The target is a DUF4440 domain-containing protein from Actinomadura.

Target sequence: MARRKSAYCGLLLLGMLATGACGGSDDDGGASAAPSPKQVSPTASPSETTDPVKEDPGAEEGIEGARAALSVFLRGQAAGDSSVCRYVAEDGDFVTGPALKGDCRKGVRTSPHFFRPRERLALGQILATGGRITKFGEAELPFSGLRWTDGHLSEQTLQPTFVLRRSDEGVWQIIR

Starting minibinder: MEVEEDEGTTFYDVTVDGKEYFLAFYYDKEENEIEYFVSTYDMPEELKKIVDELYEKSERKYLN

Folding the sequences together gives this model.
Amino acid sequence: MARRKSAYCGLLLLGMLATGACGGSDDDGGASAAPSPKQVSPTASPSETTDPVKEDPGAEEGIEGARAALSVFLRGQAAGDSSVCRYVAEDGDFVTGPALKGDCRKGVRTSPHFFRPRERLALGQILATGGRITKFGEAELPFSGLRWTDGHLSEQTLQPTFVLRRSDEGVWQIIR
Amino acid sequence: MEVEEDEGTTFYDVTVDGKEYFLAFYYDKEENEIEYFVSTYDMPEELKKIVDELYEKSERKYLN
């Protein structure tokens, strides 16, 4: 049903294309405004850095990964942060449901507007608890296991149970 | 039917055949269009009519 025909062509890609300088051209014509190799960055790097390895919490095995994926997704709905669509299966039933209507990124970007202020407040503080892993490897996380500090959120605004499955890349994703 | 408005969104609680449904109609000013939410996967026919009527009401309010 095409009631609305708008693509949200937002400028989400401020990250830039890393198509750096043309390699090896010394000609004045066509390469760059600076024909010399002065685009070569200094090679003096800091010696050692401490790089904390930051795991994707939604990629943890077991129920904790599924809980993290759901928590981050729901908080993303409150903020309109479409990057949380990494936790939604594109081929599952959840994406075609009333929350996302077949387009996860657009659905998440607009979702803050479909919650009353107290609902949006609660949604942004979600911590998923409880649930179980089925014998088929799916995580079932009930609405009753969702925790928040402020605001109000009802099961009817979300759904009774979220079902997640781990993708081939190891990330838990909502399928129902 | 209860009505509430917040920042360009109108919220409705409607009852059809004894069941309660949650509707929201959001005017997206940047795209100049109406977006909406219905708290069910499958709308009964009477609810569909209500949604269509409320969508048209939102169009009259914001798009003209």
């Amino acid at each position: 049903m095409a009631r609305r025909k708008s693509a949200y062509c937002g400028l989400l890609l401020l990250g830039m294309l890393a198509t750096g300088a043309c390699g090896g051209s010394d000609d004045d014509g066509g390469a760059s405004a600076a024909p010399s190799p002065k685009q070569v960055s200094p090679t003096a790097s800091p010696s050692e850095t401490t790089d904390p390895v930051k795991e994707d919490p939604g990629a943890e095995e077991g129920i904790e990964g599924a809980r993290a994926a759901l928590s981050v997704f729901l908080r993303g709905q409150a903020a309109g942060d479409s990057s949380v669509c990494r936790y939604v299966a594109e081929d599952g039933d959840f994406v075609t449901g009333p929350a996302l209507k077949g387009d996860c990124r657009k659905g998440v970007r607009t979702s803050p507007h479909f919650f009353r202020p107290r609902e949006r407040l609660a949604l942004g503080q979600i911590l998923a608890t409880g649930g179980r892993i089925t014998k088929f490897g799916e995580a079932e996380l009930p609405f009753s296991g969702l925790r928040w500090t402020d605001g109000h959120l009802s099961e009817q605004t979300l759904q009774p149970t979220f079902v997640l499955r781990r993708s081939d890349e190891g990330v838990w994703q909502i399928i129902r | 039917m209860e009505v509430e408005e917040d920042e360009g969104t109108t919220f409705y609680d409607v009852t059809v055949d004894g069941k309660e449904y949650f509707l929201a109609f959001y005017y997206d000013k940047e795209e100049n269009e109406i977006e909406y939410f219905v708290s069910t996967y499958d709308m009964p026919e009477e609810l569909k009519k209500i949604v269509d009527e409320l969508y048209e009401k939102s169009e009259r309010k914001y798009l003209n």

All structures and binding outcomes here are computed predictions; none has been measured.

## Round 1: Positions 34 and 36

Q: How does Ile34Gln/Tyr36Gln affect the thermodynamic favourability of binding?

A: It is predicted to go down. On the binder's fourth strand, Gln36 keeps the tyrosine's backbone hydrogen bond to target Lys101, while position 34, previously out of contact, only grazes target Ser6. The binder shifts, and its Tyr55 loses a hydrogen bond to target Arg3. Removing two good strand formers may unsettle the sheet. The starting design remains the incumbent.

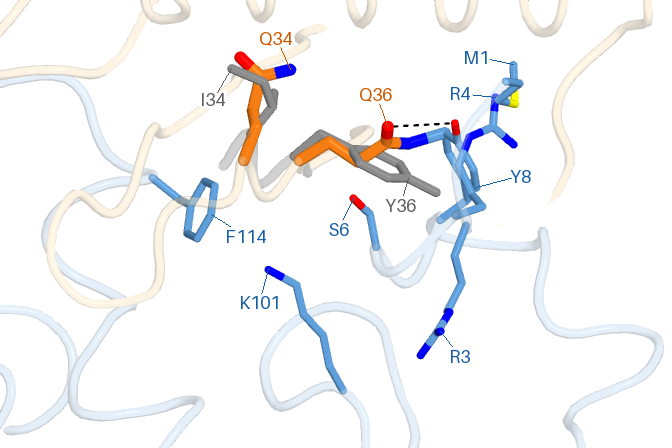
Ile34Gln/Tyr36Gln near target Ser6 and Lys101, with old side chains gray, new ones orange and target residues blue. Each close-up shows one of several predicted models, with close polar atoms joined by dashes; the discussion ignores those that don't recur across predictions.

## Round 2: Position 9

Q: Does Thr9Ser favour binding or disfavour it?

A: It favours it, in the model. Both residues hydrogen-bond from the second strand to the backbone of target His113. Elsewhere, binder Phe22, Tyr26 and Phe37 gain packing against target Thr157, Thr110 and Ala99 respectively, though binder Tyr55 loses its bond to target Arg3. Dropping a methyl group may let the sheet settle closer. Ser9 carries forward.

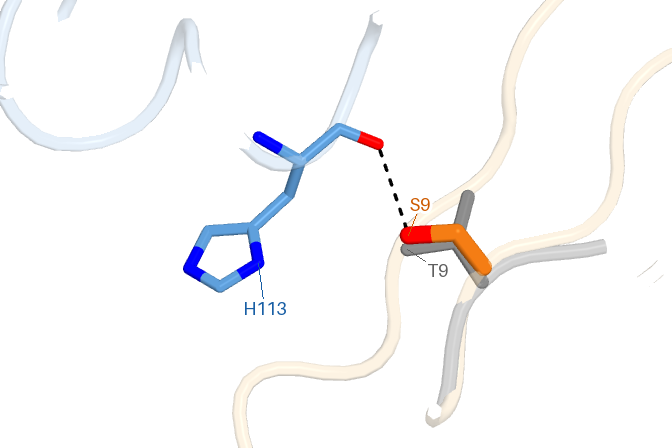
Thr9Ser beside target His113.

## Round 3: Positions 22 and 26

Q: Would Phe22Glu/Tyr26Glu bind more weakly than the incumbent, or more strongly?

A: Far more weakly, by prediction. On the third strand, Phe22 rests against target Arg116 and Thr157. Glu22 makes polar bonds to both but sits near the like charge of target Glu119. Glu26 holds target His113 but gives up the tyrosine's packing on Thr110 and Phe114. Repulsion and lost aromatic surface could both contribute.

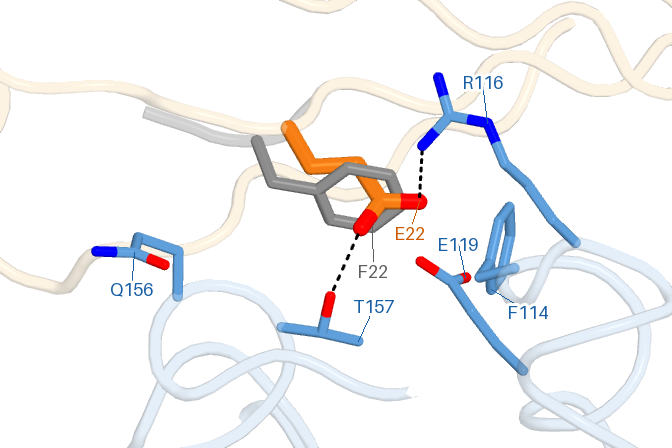
Phe22Glu among target Arg116, Glu119 and Thr157.

## Round 4: Positions 21 and 35

Q: Gain, loss or no change from Tyr21His/Glu35Trp?

A: A large predicted loss. Neither residue at binder position 21 makes lasting contact with the target. On the fourth strand, Trp35 lies against target Lys101, Lys106 and Phe114, but forfeits glutamate's salt bridge to Lys106 and its contact with Thr110. The binder moves, perhaps to accommodate the bulky ring, although either substitution could be responsible.

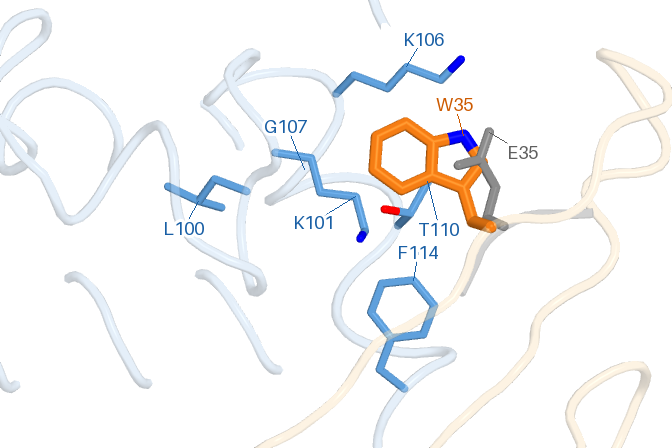
Glu35Trp with target Lys101, Lys106, Thr110 and Phe114.

## Round 5: Positions 4, 33 and 39

Q: Is the binder improved by Glu4Tyr/Glu33Asn/Ser39Asn?

A: It appears not; predicted binding hardly changes. Binder positions 4 and 33 lose their salt bridges to target Arg116 and Lys106. In exchange, Tyr4 packs against target Pro117 as well as Arg116, and Asn39 hydrogen-bonds to the backbone of target Gln156, which serine only brushes. Gains and losses may cancel, and the incumbent stays.

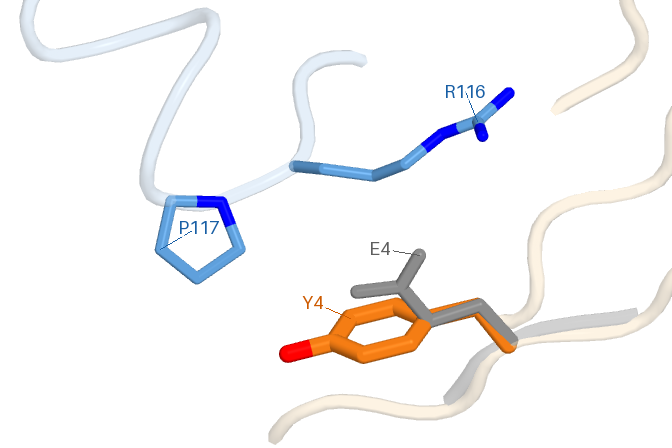
Glu4Tyr beside target Arg116 and Pro117.

## Round 6: Positions 9 and 35

Q: What does Ser9Thr/Glu35Tyr do to the favourability of binding?

A: It lowers it, in the model. Thr9 keeps the bond to target His113. Tyr35 still covers target Thr110 and Phe114 but cannot form a salt bridge with Lys106. The binder repositions, losing contacts that include its Asp6 salt bridge to target Arg120. Restoring threonine reverses an earlier gain, so the tyrosine cannot be singled out.

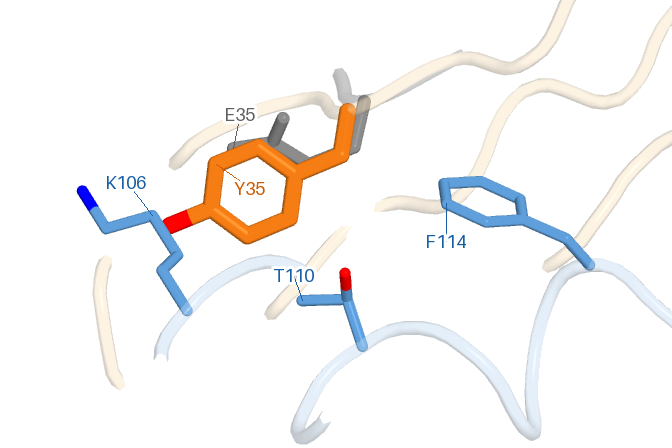
Glu35Tyr with target Lys106, Thr110 and Phe114.

## Round 7: Position 26

Q: Is binding favoured or disfavoured by Tyr26His?

A: Disfavoured, the prediction says. Binder Tyr26 spans target Thr110, His113 and Phe114 and hydrogen-bonds to His113. The smaller histidine loses that bond and the Thr110 contact, and the salt bridge from binder Glu35 to target Lys106 also disappears. This target helix seems to suit tyrosine's longer reach.

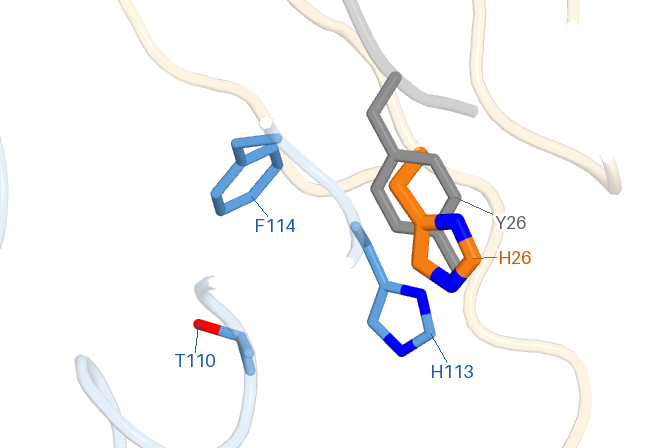
Tyr26His against target Thr110, His113 and Phe114.

## Round 8: Positions 21 and 39

Q: Would Tyr21Ser/Ser39Asn make binding weaker or stronger?

A: Weaker, as modelled. Binder Asn39 again adds a hydrogen bond to target Gln156, and position 21 stays out of steady contact, so the interface does not explain the decline. Tyr21 may help support the binder's own fold, but that substitution is not tested alone.

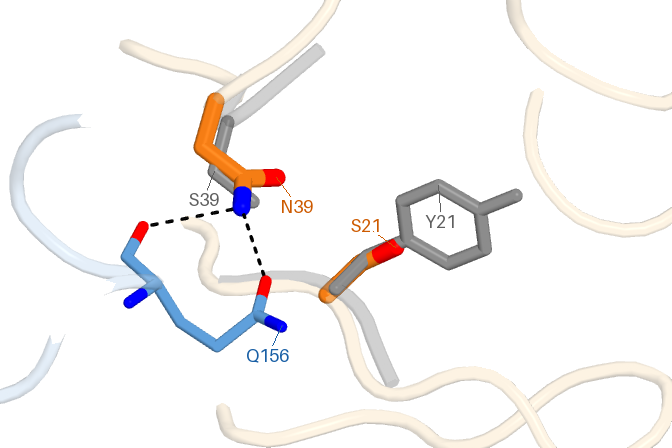
Tyr21Ser/Ser39Asn, with target Gln156.

## Round 9: Positions 6 and 22

Q: Does Asp6Tyr/Phe22Tyr bring a gain, a loss or no change?

A: A predicted gain. Tyr22 keeps phenylalanine's packing on target Arg116 and Thr157 and adds hydrogen bonds to target Glu119 and the Phe114 backbone. Tyr6 stays against target Pro117 but gives up aspartate's salt bridge to Arg120. A ring that also satisfies polar groups makes Tyr22 the likelier cause, though the pair is not separated. Both join the incumbent.

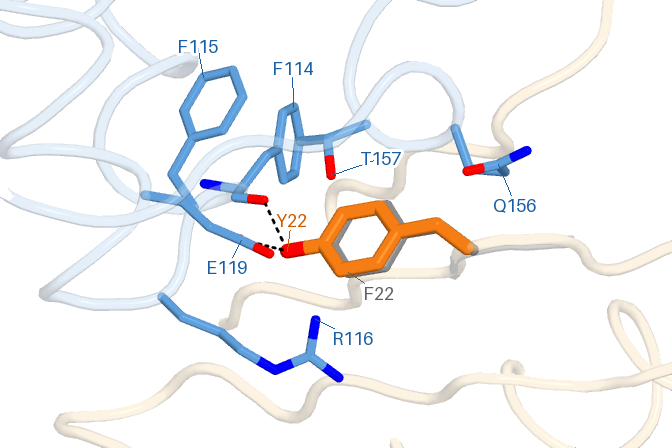
Phe22Tyr among target Phe114, Arg116, Glu119 and Thr157.

## Round 10: Positions 9, 22 and 33

Q: Does Ser9Thr/Tyr22Phe/Glu33Thr improve the binder?

A: It appears not; predicted binding worsens. Without its hydroxyl, binder residue 22 loses its hydrogen bonds and retains only packing on target Arg116. Thr33 drops the salt bridge to target Lys106, while Thr9 still bonds to target His113. This fits a useful role for the hydroxyl, though all three substitutions may contribute.

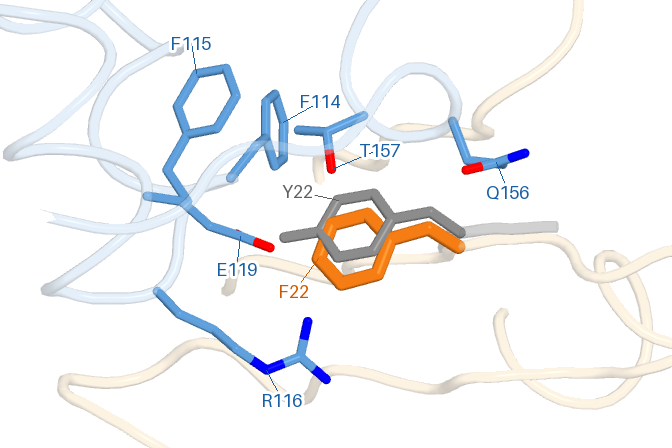
Tyr22Phe with target Phe114, Arg116 and Glu119.

## Round 11: Positions 11, 33 and 35

Q: How does the favourability of binding respond to Phe11Glu/Glu33Tyr/Glu35Asn?

A: It falls sharply in the prediction. The variant cannot be placed reliably on the target, so its contacts are unknown. In the incumbent, Phe11 lies across target Phe114, Phe115 and Arg116, and both glutamates pair with target Lys106. Putting a charge on that aromatic patch while removing the salt bridges plausibly undoes the interface.

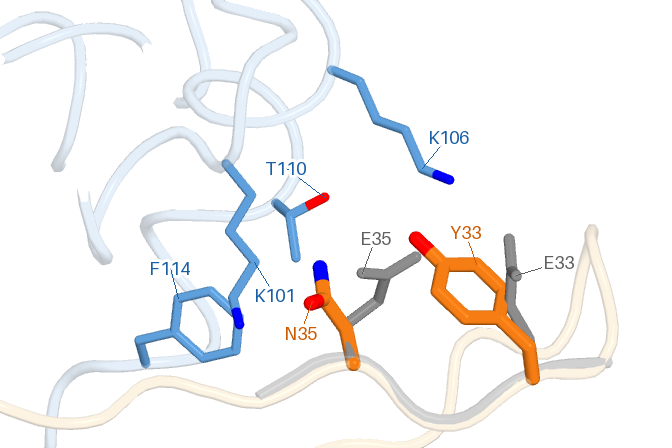
Glu33Tyr/Glu35Asn laid onto the earlier design's pose, near target Lys106, Thr110 and Phe114.

## Round 12: Positions 35 and 41

Q: Does Glu35Leu/Tyr41Ser favour binding or disfavour it?

A: Neither, the model suggests. Leu35 loses the salt bridge to target Lys106 but preserves packing on Thr110 and Phe114, which may be what matters more here. In a binder loop, Ser41 only skims target Pro98, where tyrosine covers Gly97 and Pro98. Binder Tyr26 also slips off target Thr110. The incumbent stands.

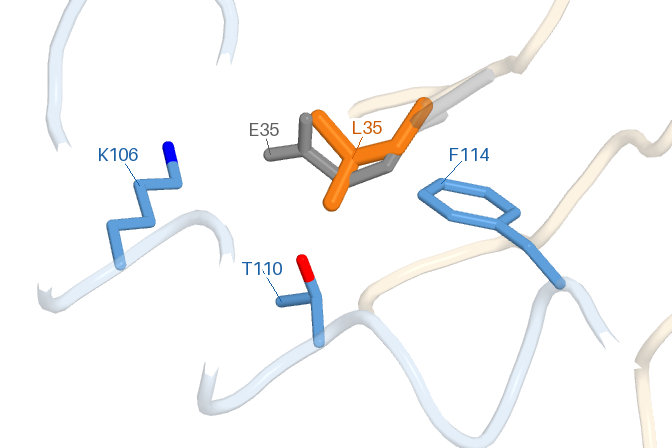
Glu35Leu beside target Lys106, Thr110 and Phe114.

## Round 13: Positions 36, 37 and 41

Q: Would Tyr36Phe/Phe37Glu/Tyr41Phe hold the target less tightly or more tightly?

A: Much less tightly, by prediction. Glu37 gains a salt bridge to target Lys101 and still meets Phe114, but abandons Pro98 and Ala99. Binder residue 36 loses its backbone bond to Lys101, while Phe41 packs as tyrosine does. The binder shifts, and its Tyr22 loses its hydrogen bonds. A charge on the nonpolar patch beneath position 37 is the likeliest culprit.

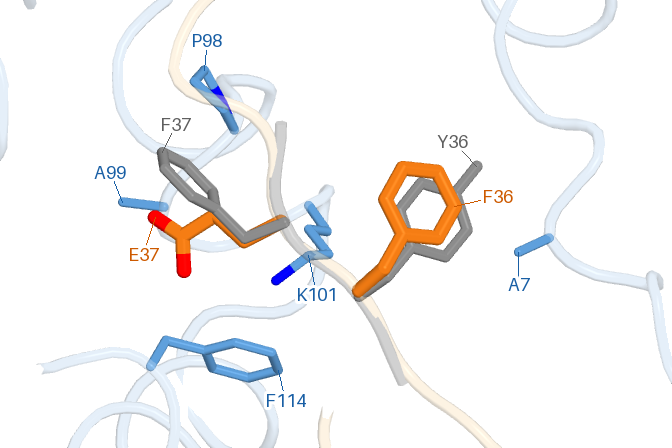
Tyr36Phe/Phe37Glu near target Pro98, Ala99, Lys101 and Phe114, with the old binder laid onto the new pose.

## Round 14: Position 41

Q: Gain, loss or no change from Tyr41Ser alone?

A: Essentially no predicted change. Serine again gives up most of the contact with target Gly97 and Pro98, so this ring seems dispensable. Read alongside round 12, the result also suggests that leucine is tolerated at binder position 35. The incumbent keeps Tyr41.

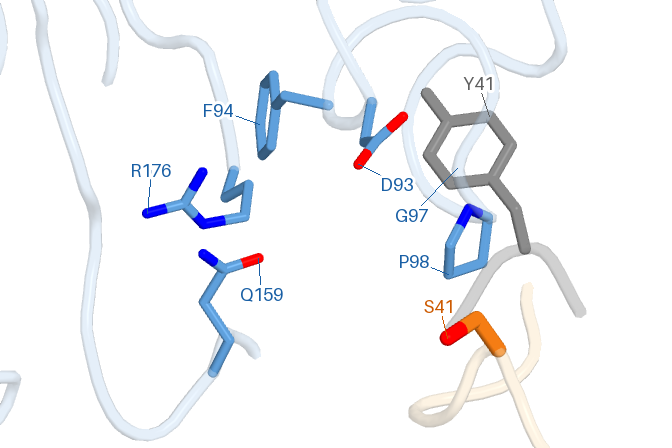
Tyr41Ser near target Gly97 and Pro98.

## Round 15: Positions 12 and 35

Q: Is the binder improved by Tyr12Ile/Glu35Asp?

A: Apparently not; computed binding worsens. Binder position 12 only grazes target Arg116 either way. Asp35, one carbon shorter than glutamate, pairs with target Lys101 instead of Lys106 and keeps Phe114 but loses Thr110. Reach may matter more than charge here, although Ile12 could also affect the binder's sheet.

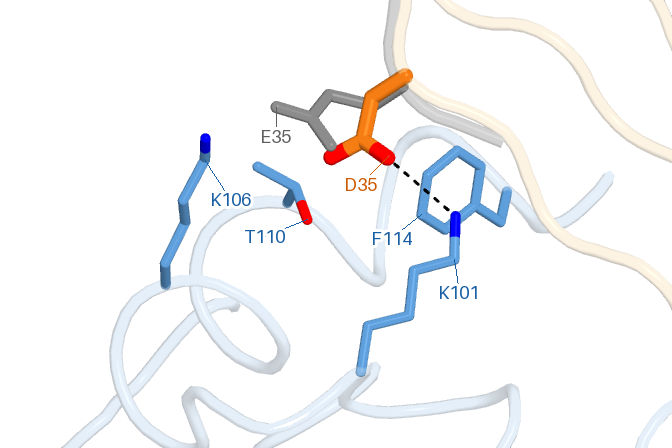
Glu35Asp with target Lys101, Lys106, Thr110 and Phe114.

## Round 16: Position 2

Q: How is the favourability of binding affected by Glu2Lys?

A: It is about the same in the model. Neither side chain, at the start of the binder's first strand, engages the target consistently, which probably explains why reversing the charge matters so little. The substitution is not kept.

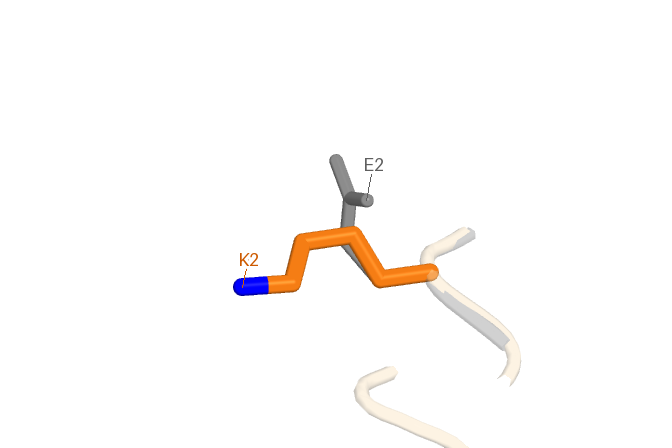
Glu2Lys, with the old binder laid onto the new pose and no target residue close enough to draw.

## Round 17: Positions 4, 24 and 26

Q: Does Glu4Leu/Ala24Val/Tyr26Glu work for binding or against it?

A: Strongly against it, as predicted. Leu4 loses glutamate's hold on target Arg116. Val24 meets target Phe114 as alanine does, and Glu26 keeps target His113 and Phe114 but loses Thr110. The binder shifts and sheds packing at its positions 22, 35 and 37. Glu26 features in a large setback again, though never on its own.

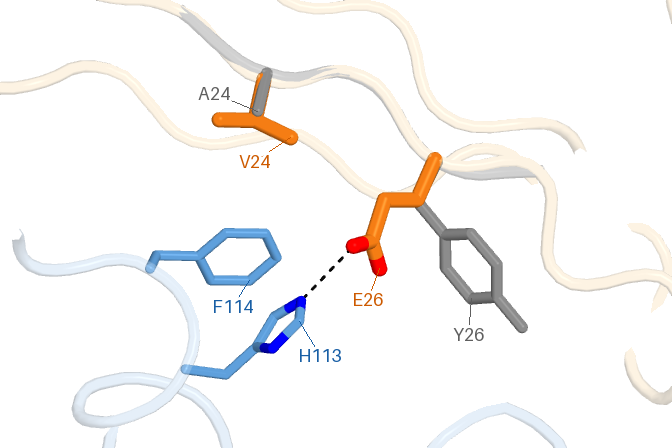
Ala24Val/Tyr26Glu by target His113 and Phe114, with the old binder laid onto the new pose.

## Round 18: Positions 9 and 26

Q: Would Ser9Thr/Tyr26His bind more weakly or more strongly than the incumbent?

A: More weakly, the model expects. Thr9 keeps its hydrogen bond and adds packing on target His113, but His26 loses tyrosine's hydrogen bond to that residue and its contact with target Thr110. The outcome agrees with the single substitutions in rounds 2 and 7.

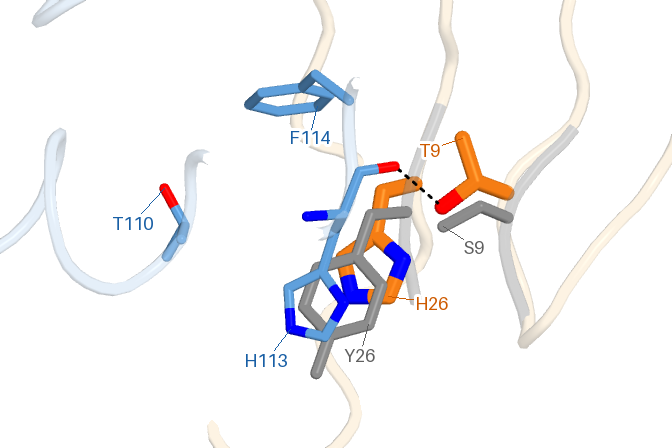
Ser9Thr/Tyr26His against target Thr110, His113 and Phe114.

## Round 19: Positions 7, 8 and 41

Q: Is Glu7Gly/Gly8Asn/Tyr41Ser a gain, a loss or neither?

A: A predicted gain. Binder positions 7 and 8 have no lasting target contact before or after, and Ser41 merely brushes target Pro98, so contacts do not explain it. Since Tyr41Ser alone is neutral, the benefit probably involves the loop between the first two strands, where glycine and asparagine may suit a tight turn. All three substitutions are kept.

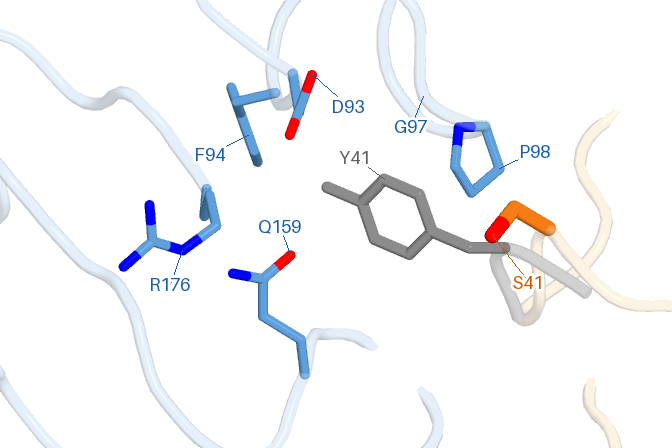
Tyr41Ser beside target Gly97 and Pro98.

## What this target wants

The best design carries Asp6Tyr/Glu7Gly/Gly8Asn/Thr9Ser/Phe22Tyr/Tyr41Ser. It is predicted to bind far better than the start, with a confidently modelled interface.

Final sequence: MEVEEYGNSTFYDVTVDGKEYYLAFYYDKEENEIEYFVSTSDMPEELKKIVDELYEKSERKYLN

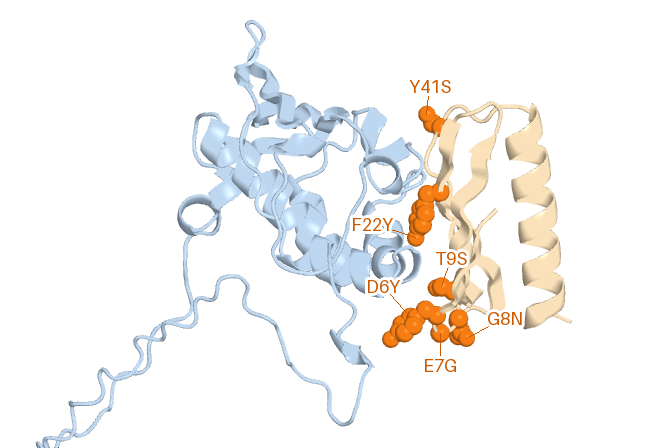
The final complex, with the target pale blue, the binder pale orange and side chains that differ from the start as orange spheres.

The predictions favour a sheet that surrounds target Phe114 with aromatic side chains: binder Phe11, Tyr26 and Phe37, alongside the small Ala24. Tyrosine suits binder positions 22 and 26, where a ring can pack while a hydroxyl reaches a polar partner. At position 9, serine is preferred to threonine against the backbone of target His113.

Around this core, binder Glu4 and Asp13 pair with target Arg116, and binder Glu33 and Glu35 with target Lys106. Some of these salt bridges appear replaceable. Position 35 seems chiefly to need a medium-sized side chain, glutamate or leucine, that reaches target Thr110 and Phe114. Positions 2 and 41 tolerate the changes tried, and the best design has glycine and asparagine at 7 and 8.

The predictions argue against histidine at binder position 26. On the less direct evidence of combined substitutions, they also discourage replacing Tyr21 or putting bulky rings or shorter side chains at 35. Above all, they disfavour trading core aromatics for charge: every variant with glutamate at 11, 22, 26 or 37 is predicted to bind far worse, even when it gains a salt bridge.